Side-chain swaps in a minibinder for an AraC effector-binding domain

The target is an AraC effector-binding domain-containing protein from Chlorobiaceae.

Target sequence: MDFECQFVCELKELAPVPALLIRTQTTMSELGSLFEAGYHDILQLLAGQGKSPSGPPFARYFGMSAGTFEVEFGFPVEGGVEGSGRVVTGLTPSGKAASSLYIGPYGEIEAVYDALMKWVDDNGFDLSGEAYEIYLDNPAETAPDQLRTRVSLMLHES

Starting minibinder: RMSKEEVYEILERKFDRYPSDDFVGYLALLKLVAEYESNGQITAEEAEEFYQYLAKRFEERRRARR

A model of the two together, with the target as the first chain:
């Protein structure tokens, strides 16, 4: 049985939406605490403006330098929301992507990356070097093995 | 429950398969190491060693192909 072949991989065209996000450099070791504090700060800022997210939280990974990588993470929002401090306005990723729905604990997600990279190679697409995760379920309300994460690997246009 | 040798073997095999200039391959291996730590297969100290190994390995290959 080949478990790596159980992911449904598809080509998607992603549309950008407005977001509040934090863009910073981090390490894998620091990522969990960064997300915990950062998502909380964004939600506090929205609540202070009488607003709420317009969709699920996301993270975009890109760039590598000296053992760190860049991440943008946050929430989609309606227009007219203002940033403050490290929380800035921006857009969610857009363009062609190889995408798959992963169901399971956040700490066991590598298998879908492996499947998507193979699918991209098998279909002759070119990775642009960015990964995008949408966290569809609240972990406080959902068992780890039922968490849905949409994983998208961004592709070069053409 | 994994030895360092076992982990290095897996990482090198996947590293040879992944494109050298593709950040996504680097990120995927970082997530794999994090998975091993979260599952109790390696310690946090060992995970940090592997993160540094991967950063160095990918950086060296990226520079060599420029």
């Amino acid at each position: 049985m080949d478990f790596e072949c159980q992911f449904v991989c598809e080509l998607k065209e992603l549309a950008p939406v407005p977001a509040l996000l934090i863009r910073t450099q981090t390490t894998m070791s620091e990522l969990g605490s960064l997300f915990e504090a950062g998502y909380h700060d964004i939600l506090q800022l929205l609540a202070g403006q009488g607003k709420s997210p317009s969709g699920p939280p996301f993270a975009r990974y890109f760039g590598m330098s000296a053992g760190t990588f860049e991440v943008e993470f946050g929430f989609p929002v309606e227009g007219g929301v203002e940033g403050s401090g490290r929380v800035v306005t921006g857009l969610t990723p857009s363009g062609k992507a190889a995408s798959s729905l992963y169901i399971g604990p956040y700490g066991e997600i590598e298998a879908v990356y492996d499947a998507l990279m193979k699918w991209v190679d098998d279909n002759g697409f070119d990775l642009s070097g960015e990964a995008y995760e949408i966290y569809l379920d609240n972990p406080a309300e959902t068992a780890p093995d039922q968490l849905r994460t949409r994983v998208s690997l961004m592709l070069h246009e053409s | 429950r994994m030895s360092k040798e076992e982990v290095y073997e897996i990482l090198e095999r996947k590293f040879d398969r992944y494109p050298s200039d593709d950040f996504v391959g680097y990120l995927a291996l970082l997530k794999l190491v994090a998975e091993y730590e979260s599952n109790g297969q390696i310690t946090a100290e060992e995970a940090e060693e592997f993160y540094q190994y991967l950063a160095k390995r990918f950086e060296e290959r990226r520079r060599a192909r420029r």

All structures and outcomes here are computed predictions, untested by experiment.

Trial 1. Q: Does F23L+F58W+R62L make a better predicted binder than the starting design, our first incumbent? A: No, a worse one. Binder Phe23, in helix 2, lies against target Tyr61, Phe62, Gly63, Met64 and Phe69, whereas leucine misses Tyr61 and Phe69. In helix 3, the swaps at 58 and 62 leave contact with target Met64 much as it was. The lost aromatic packing is the likeliest cause, though three swaps share the result.

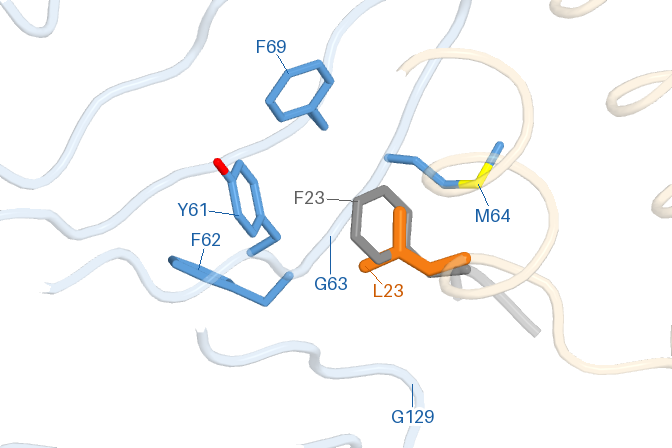
F23L beside target Tyr61, Phe62, Met64 and Phe69, with the old side chain gray, the new one orange and target residues blue. In every panel, a dashed line is a polar contact in that particular model; the text follows the consensus of the predictions, so the two can differ.

Trial 2. Q: Where does D22N+G25P+E35Q land relative to the incumbent in predicted binding? A: Above it, becoming the new incumbent. The binder's loop residue Asn22 hydrogen-bonds to the backbone of target Leu127, where aspartate had no steady partner. Pro25 rests on target Met117, which glycine only grazed, and may stiffen the start of helix 2. Gln35 keeps glutamate's contacts with target Gly107 and Glu108 while removing a negative charge beside an acidic patch. Binder Val24 also gains target Glu130. Any of these could help.

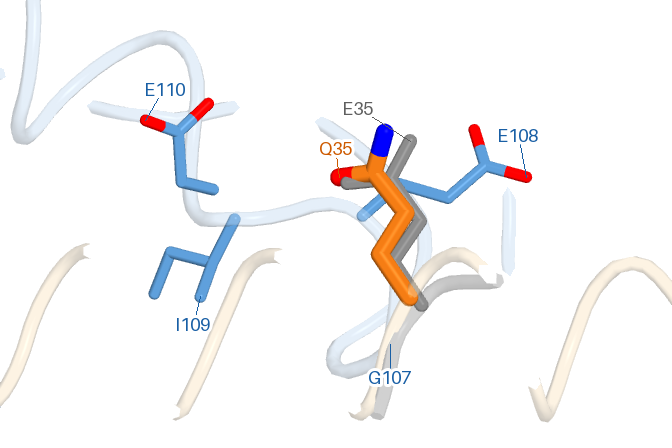
E35Q beside target Gly107, Glu108, Ile109 and Glu110.

Trial 3. Q: Is Y18L+F23K+Q35F a favourable change for predicted binding? A: No, strongly unfavourable. Binder Lys23 abandons the whole phenylalanine patch and only brushes target Gly129, while Leu18 loosens the loop's contact with target Met117. Phe35 adds target Pro105, but the binder loses Asn22's hydrogen bond and Lys14's salt bridge to target Asp114. A charged side chain probably suits the largely nonpolar site at 23 poorly.

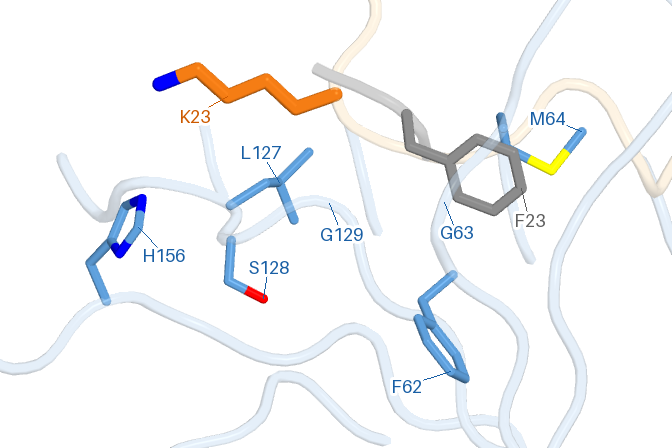
F23K near target Phe62, Gly63, Met64 and Gly129.

Trial 4. Q: Does Y18E+F58M reduce predicted binding? A: No, binding holds, and the incumbent stays. Binder Glu18 gives up tyrosine's contact with target Met117. Met58 sits against target Met64 as phenylalanine did, and binder Arg62 packs there too. Neither aromatic ring appears essential, although a loss and a gain could be cancelling.

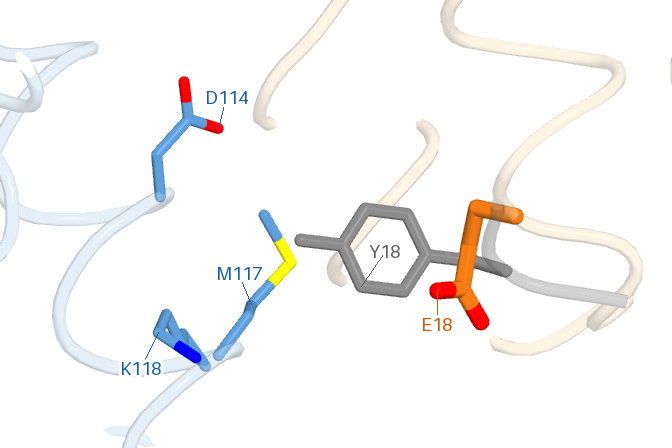
Y18E near target Asp114, Met117 and Lys118.

Trial 5. Q: Does A28V+L30V+L32A weaken or strengthen the predicted grip? A: It weakens it. All three swaps lie in binder helix 2. Val28 adds target Glu110 and Met117 to alanine's contact with Tyr113, but Val30 no longer reaches target Phe69 and Ala32 scarcely meets Glu110. Binder Val24 and Lys31 also shed contacts. Shortening two leucines may cost packing, and valine's branched shape is less comfortable in a helix.

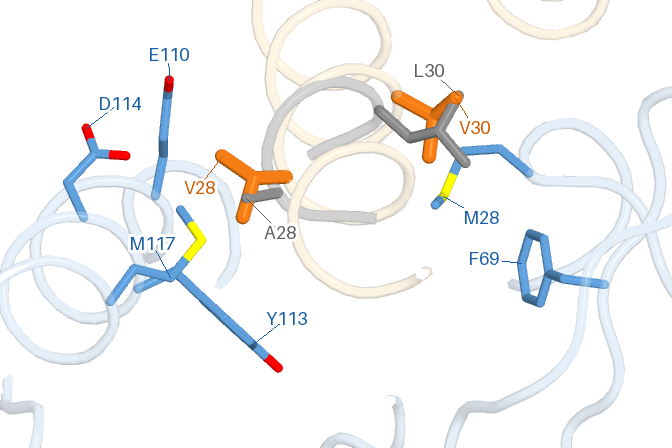
A28V and L30V among target Met28, Phe69, Glu110, Tyr113 and Met117.

Trial 6. Q: If the binder carried F23Y+F58I, would its predicted binding get stronger? A: No, it would weaken instead. Binder Tyr23 hydrogen-bonds to the backbone of target Met64, but keeps only that residue of the patch phenylalanine covered. Ile58 loses its hold on Met64. The added hydroxyl may draw the ring out of its seat, a poor exchange for one hydrogen bond.

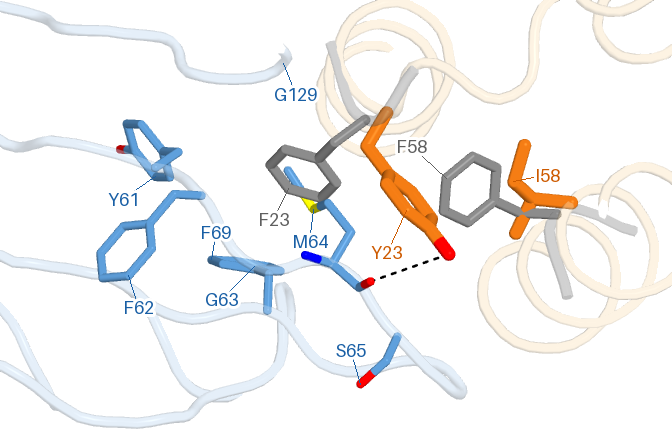
F23Y and F58I near target Tyr61, Phe62, Met64 and Phe69.

Trial 7. Q: Does F23Y+F58L+R62A make a better predicted binder? A: No, a far worse one. Binder Tyr23 again meets only target Met64, this time without the hydrogen bond. Leu58 makes no lasting contact, and Ala62 removes a hydrogen bond that arginine can make to the Met64 backbone. Loosening three holds on the same region may explain the size of the drop.

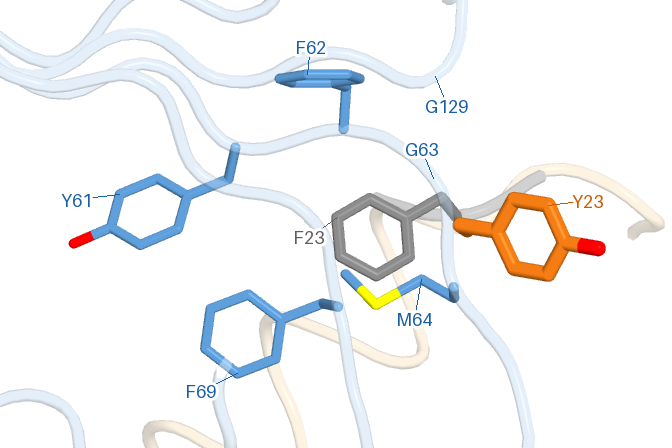
F23Y beside target Tyr61, Phe62, Met64 and Phe69.

Trial 8. Q: Where does Y26L+L32V land against the incumbent in predicted binding? A: Below it. In binder helix 2, Leu26 still touches target Met64 and Val32 still touches target Glu110. The only contact lost is between binder Ala34 and target Met28. Smaller side chains may fit less snugly, but the contacts do not clearly explain this result.

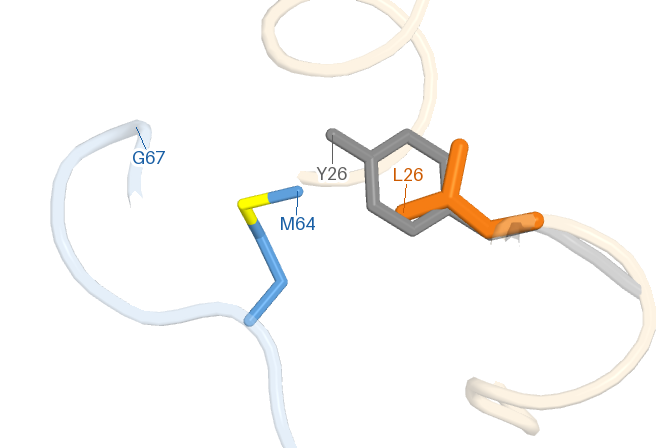
Y26L beside target Met64 and Gly67.

Trial 9. Q: Is Y18F+E59T a favourable change for predicted binding? A: It is neutral, so the incumbent remains. Binder Phe18 covers target Met117 as tyrosine did, suggesting that the hydroxyl is dispensable. In helix 3, Thr59 has less contact with target Met64 than glutamate had, and binder Lys31 slips off target Ile109, with no evident net cost.

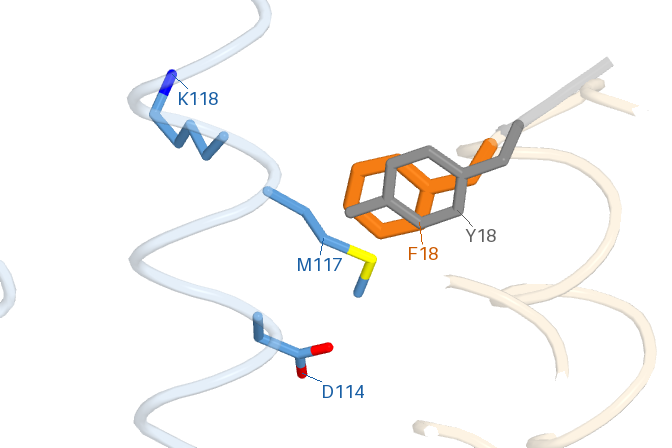
Y18F near target Asp114, Met117 and Lys118.

Trial 10. Q: Does D21P+K31L reduce predicted binding? A: No, it increases it, and both swaps join the incumbent. Binder Lys31, in helix 2, lay against target Ile109 and Tyr113 and formed a salt bridge with Glu133. Leucine forfeits the bridge but keeps both packing partners and adds target Met28 and Glu110. This largely hydrophobic site plausibly rewards nonpolar bulk more than a charge pair. Binder Pro21 only skims target Met64 but may steady its loop, and Phe23 gains target Gly129, so the credit cannot be divided.

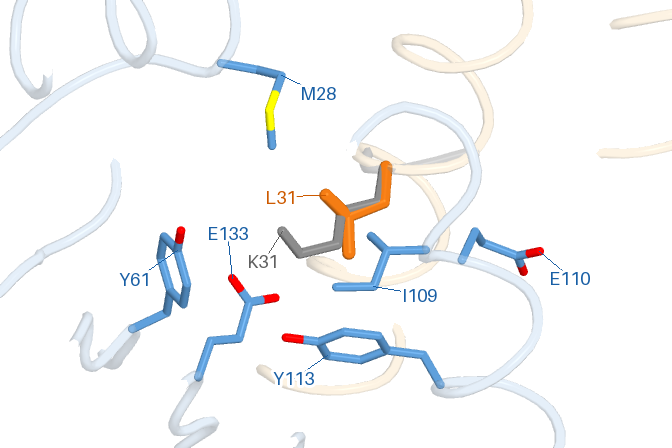
K31L among target Met28, Tyr61, Ile109, Glu110, Tyr113 and Glu133.

Trial 11. Q: Does D16A+R65A weaken or strengthen the predicted grip? A: Neither; it is essentially unchanged, and the swaps are not kept. Binder positions 16, in helix 1, and 65, in helix 3, have no stable target contact before or after, which probably explains why their charges can go.

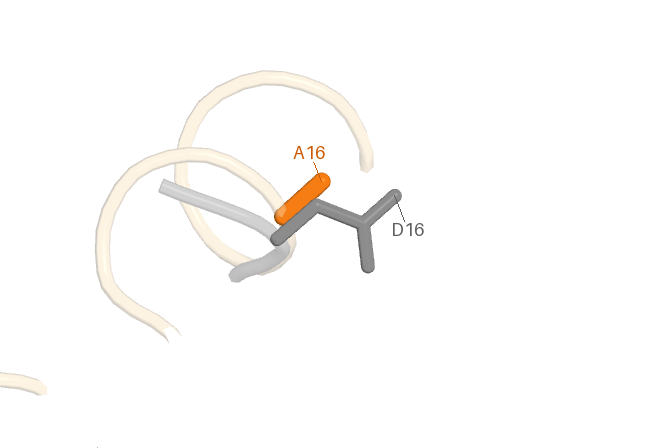
D16A, with no target residue close enough to be drawn.

Trial 12. Q: If the binder carried Q41L+F58H+R65A, would its predicted binding get stronger? A: No, it would stay about the same, leaving the incumbent in place. Binder loop position 41 and position 65 remain out of steady contact. His58 lets go of target Met64 without apparent penalty, suggesting that position 58 contributes little and that the setbacks in trials 6 and 7 owe more to the other swaps.

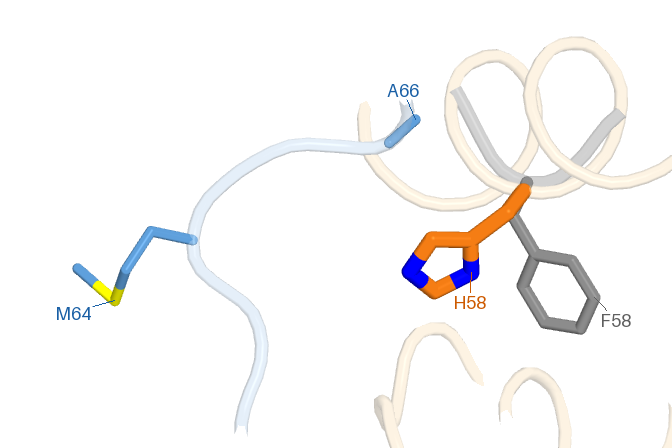
F58H near target Met64 and Ala66.

Trial 13. Q: Does P21D+L31R make a better predicted binder? A: No, a worse one. Binder Arg31 restores the salt bridge to target Glu133 and hydrogen-bonds to Tyr61, but loses leucine's packing against target Met28 and Tyr113. Asp21 returns to having no regular partner. This supports a nonpolar residue at 31, although position 21 has again changed alongside it.

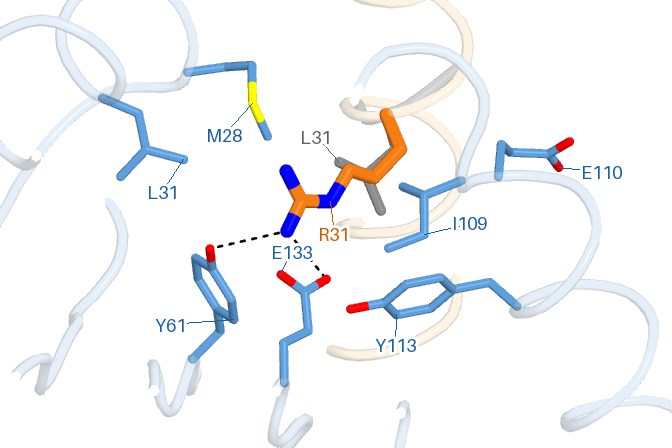
L31R among target Met28, Tyr61, Ile109, Tyr113 and Glu133.

Trial 14. Q: Where does F23L+L27V land against the incumbent in predicted binding? A: Far below it. Binder Leu23 retains target Tyr61, Phe62 and Met64 but loses Gly63, Phe69 and Gly129. One helical turn along, Val27 hardly reaches target Tyr61 and Tyr113, which leucine packed against. Binder Asn22's hydrogen bond also disappears. Shrinking two neighbours probably hollows out the centre of the interface.

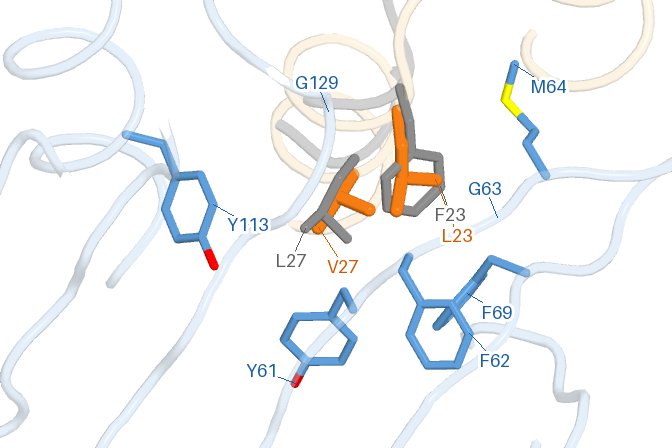
F23L and L27V among target Tyr61, Phe62, Met64, Phe69 and Tyr113.

Trial 15. Q: Is K14N+F23L+L32R a favourable change for predicted binding? A: No, strongly unfavourable. Asn14, in binder helix 1, loses lysine's salt bridges to target Glu110 and Asp114, while Arg32 forms bridges to that same pair. Binder Leu23 holds only target Tyr61 and Phe62. Moving the positive charge does not rescue the design, perhaps because so much packing is gone.

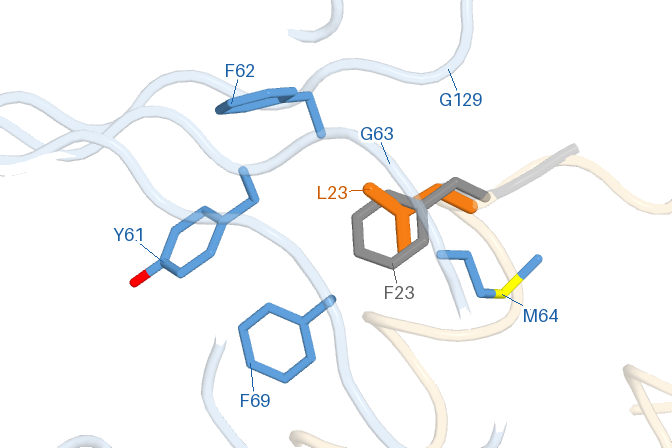
F23L beside target Tyr61, Phe62, Met64 and Phe69.

Trial 16. Q: Does N22T+L27V+L30G reduce predicted binding? A: Yes, greatly. Binder Thr22 trades the backbone hydrogen bond for packing against target Leu127 and Gly129. Val27 loses target Tyr113, while Gly30 loses target Phe69 and nearly leaves Met28. Binder Phe23 and Leu31 shed contacts too. Glycine probably both opens a gap and destabilizes helix 2.

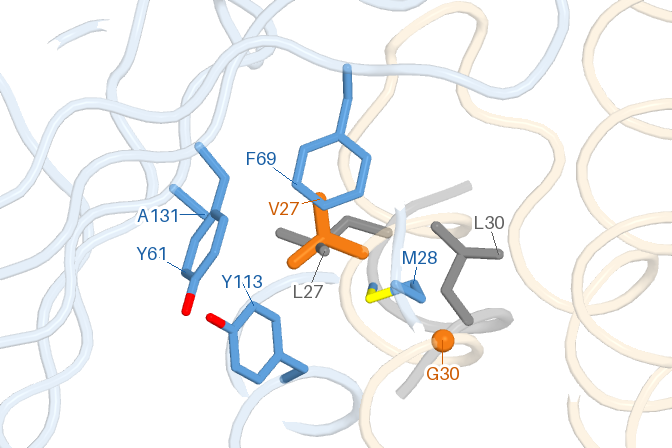
L27V and L30G near target Met28, Tyr61, Phe69 and Tyr113.

Trial 17. Q: Does R17Y+Y18R+E48P weaken or strengthen the predicted grip? A: It weakens it severely. No reliable bound arrangement emerges, so the new contacts cannot be read. In the incumbent, binder Arg17 has no steady partner, Tyr18 touches target Met117 and Glu48 hydrogen-bonds to target Ser29. Pro48 cannot make that side-chain bond and may distort helix 3, making it a plausible but unproven culprit.

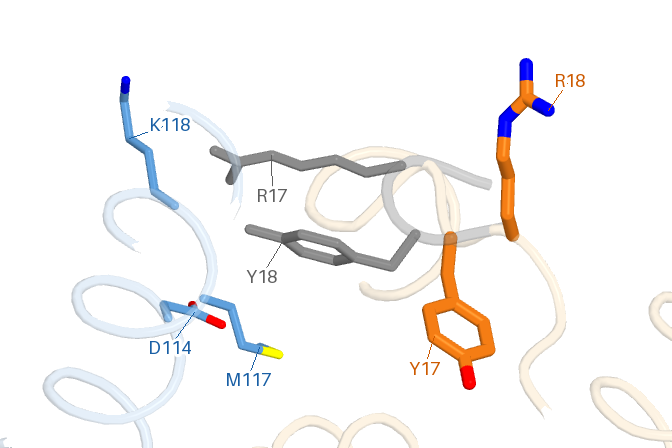
R17Y and Y18R near target Asp114, Met117 and Lys118, with the variant laid onto the earlier design's pose.

Trial 18. Q: If the binder carried Y18R+L30M+F58Y, would its predicted binding get stronger? A: No, it would weaken instead. Binder Arg18 keeps target Met117 and adds a salt bridge to Asp114. Met30 keeps target Met28 and Phe69 and adds Met64, which Tyr58 still touches. Only binder Phe23's contact with target Gly129 is lost, so the contacts leave the decline largely unexplained.

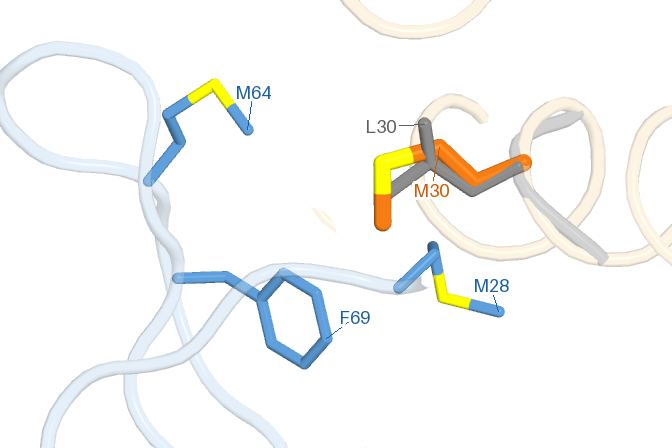
L30M beside target Met28, Met64 and Phe69.

Trial 19. Q: Does Y18N+Y26W+L32D make a better predicted binder? A: No, a worse one. Binder Trp26 spreads over target Met64, Gly67, Thr68 and Phe69, where this incumbent's tyrosine only grazes Met64. However, Asn18 has little contact left with target Met117, and Asp32 brings a negative charge close to target Glu110 and Asp114. Repulsion may outweigh any benefit from tryptophan, which is not tested alone.

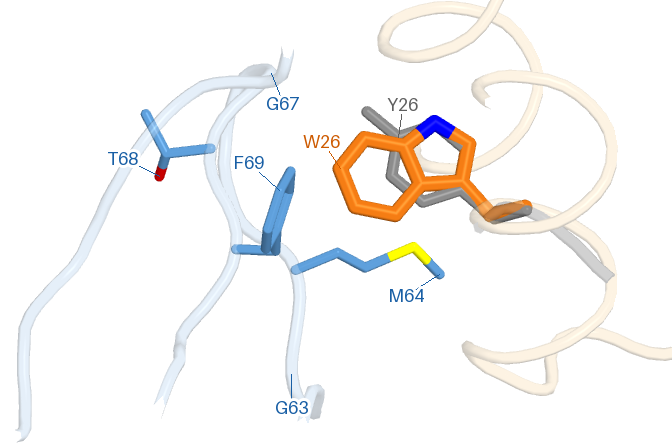
Y26W beside target Met64, Gly67, Thr68 and Phe69.

The best design overall comes from trial 10 and carries D21P+D22N+G25P+K31L+E35Q. It is predicted to bind better than the start, with a confidently modelled interface.

Final minibinder: RMSKEEVYEILERKFDRYPSPNFVPYLALLLLVAQYESNGQITAEEAEEFYQYLAKRFEERRRARR

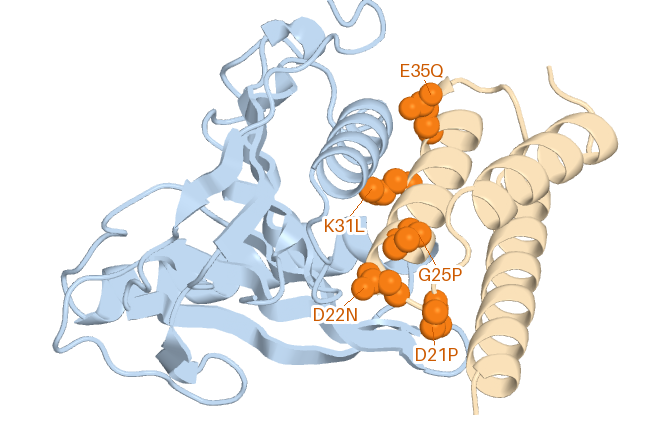
The whole final complex, with the target pale blue, the binder pale orange and side chains that differ from the start as orange spheres.

The predictions favour a closely packed, nonpolar face on binder helix 2, though every trial combines swaps and so individual preferences are inferences. Position 23 appears to want phenylalanine against the target's Tyr61 to Met64 stretch and Phe69; every design with leucine, tyrosine or lysine there fares worse. Leucines at binder positions 27, 30 and 31 cover target Met28, Tyr61, Phe69, Ile109 and Tyr113. Binder Val24 and Pro25 supply compact packing near target Met117, and Leu32 rests on target Glu110.

Around this core, the favoured design has proline at 21, Asn22 bonding to the target's Leu127 backbone, positive Lys14 facing target Glu110 and Asp114, uncharged Gln35 beside target Glu108, and Glu48 bonding to target Ser29. Binder positions 16, 41 and 65 seem tolerant, and 18 and 58 accept some substitutions. The predictions argue against shrinking the core side chains, exchanging their packing for polar contacts, placing an acid beside the target's acidic patch, or putting glycine or proline in the middle of a helix.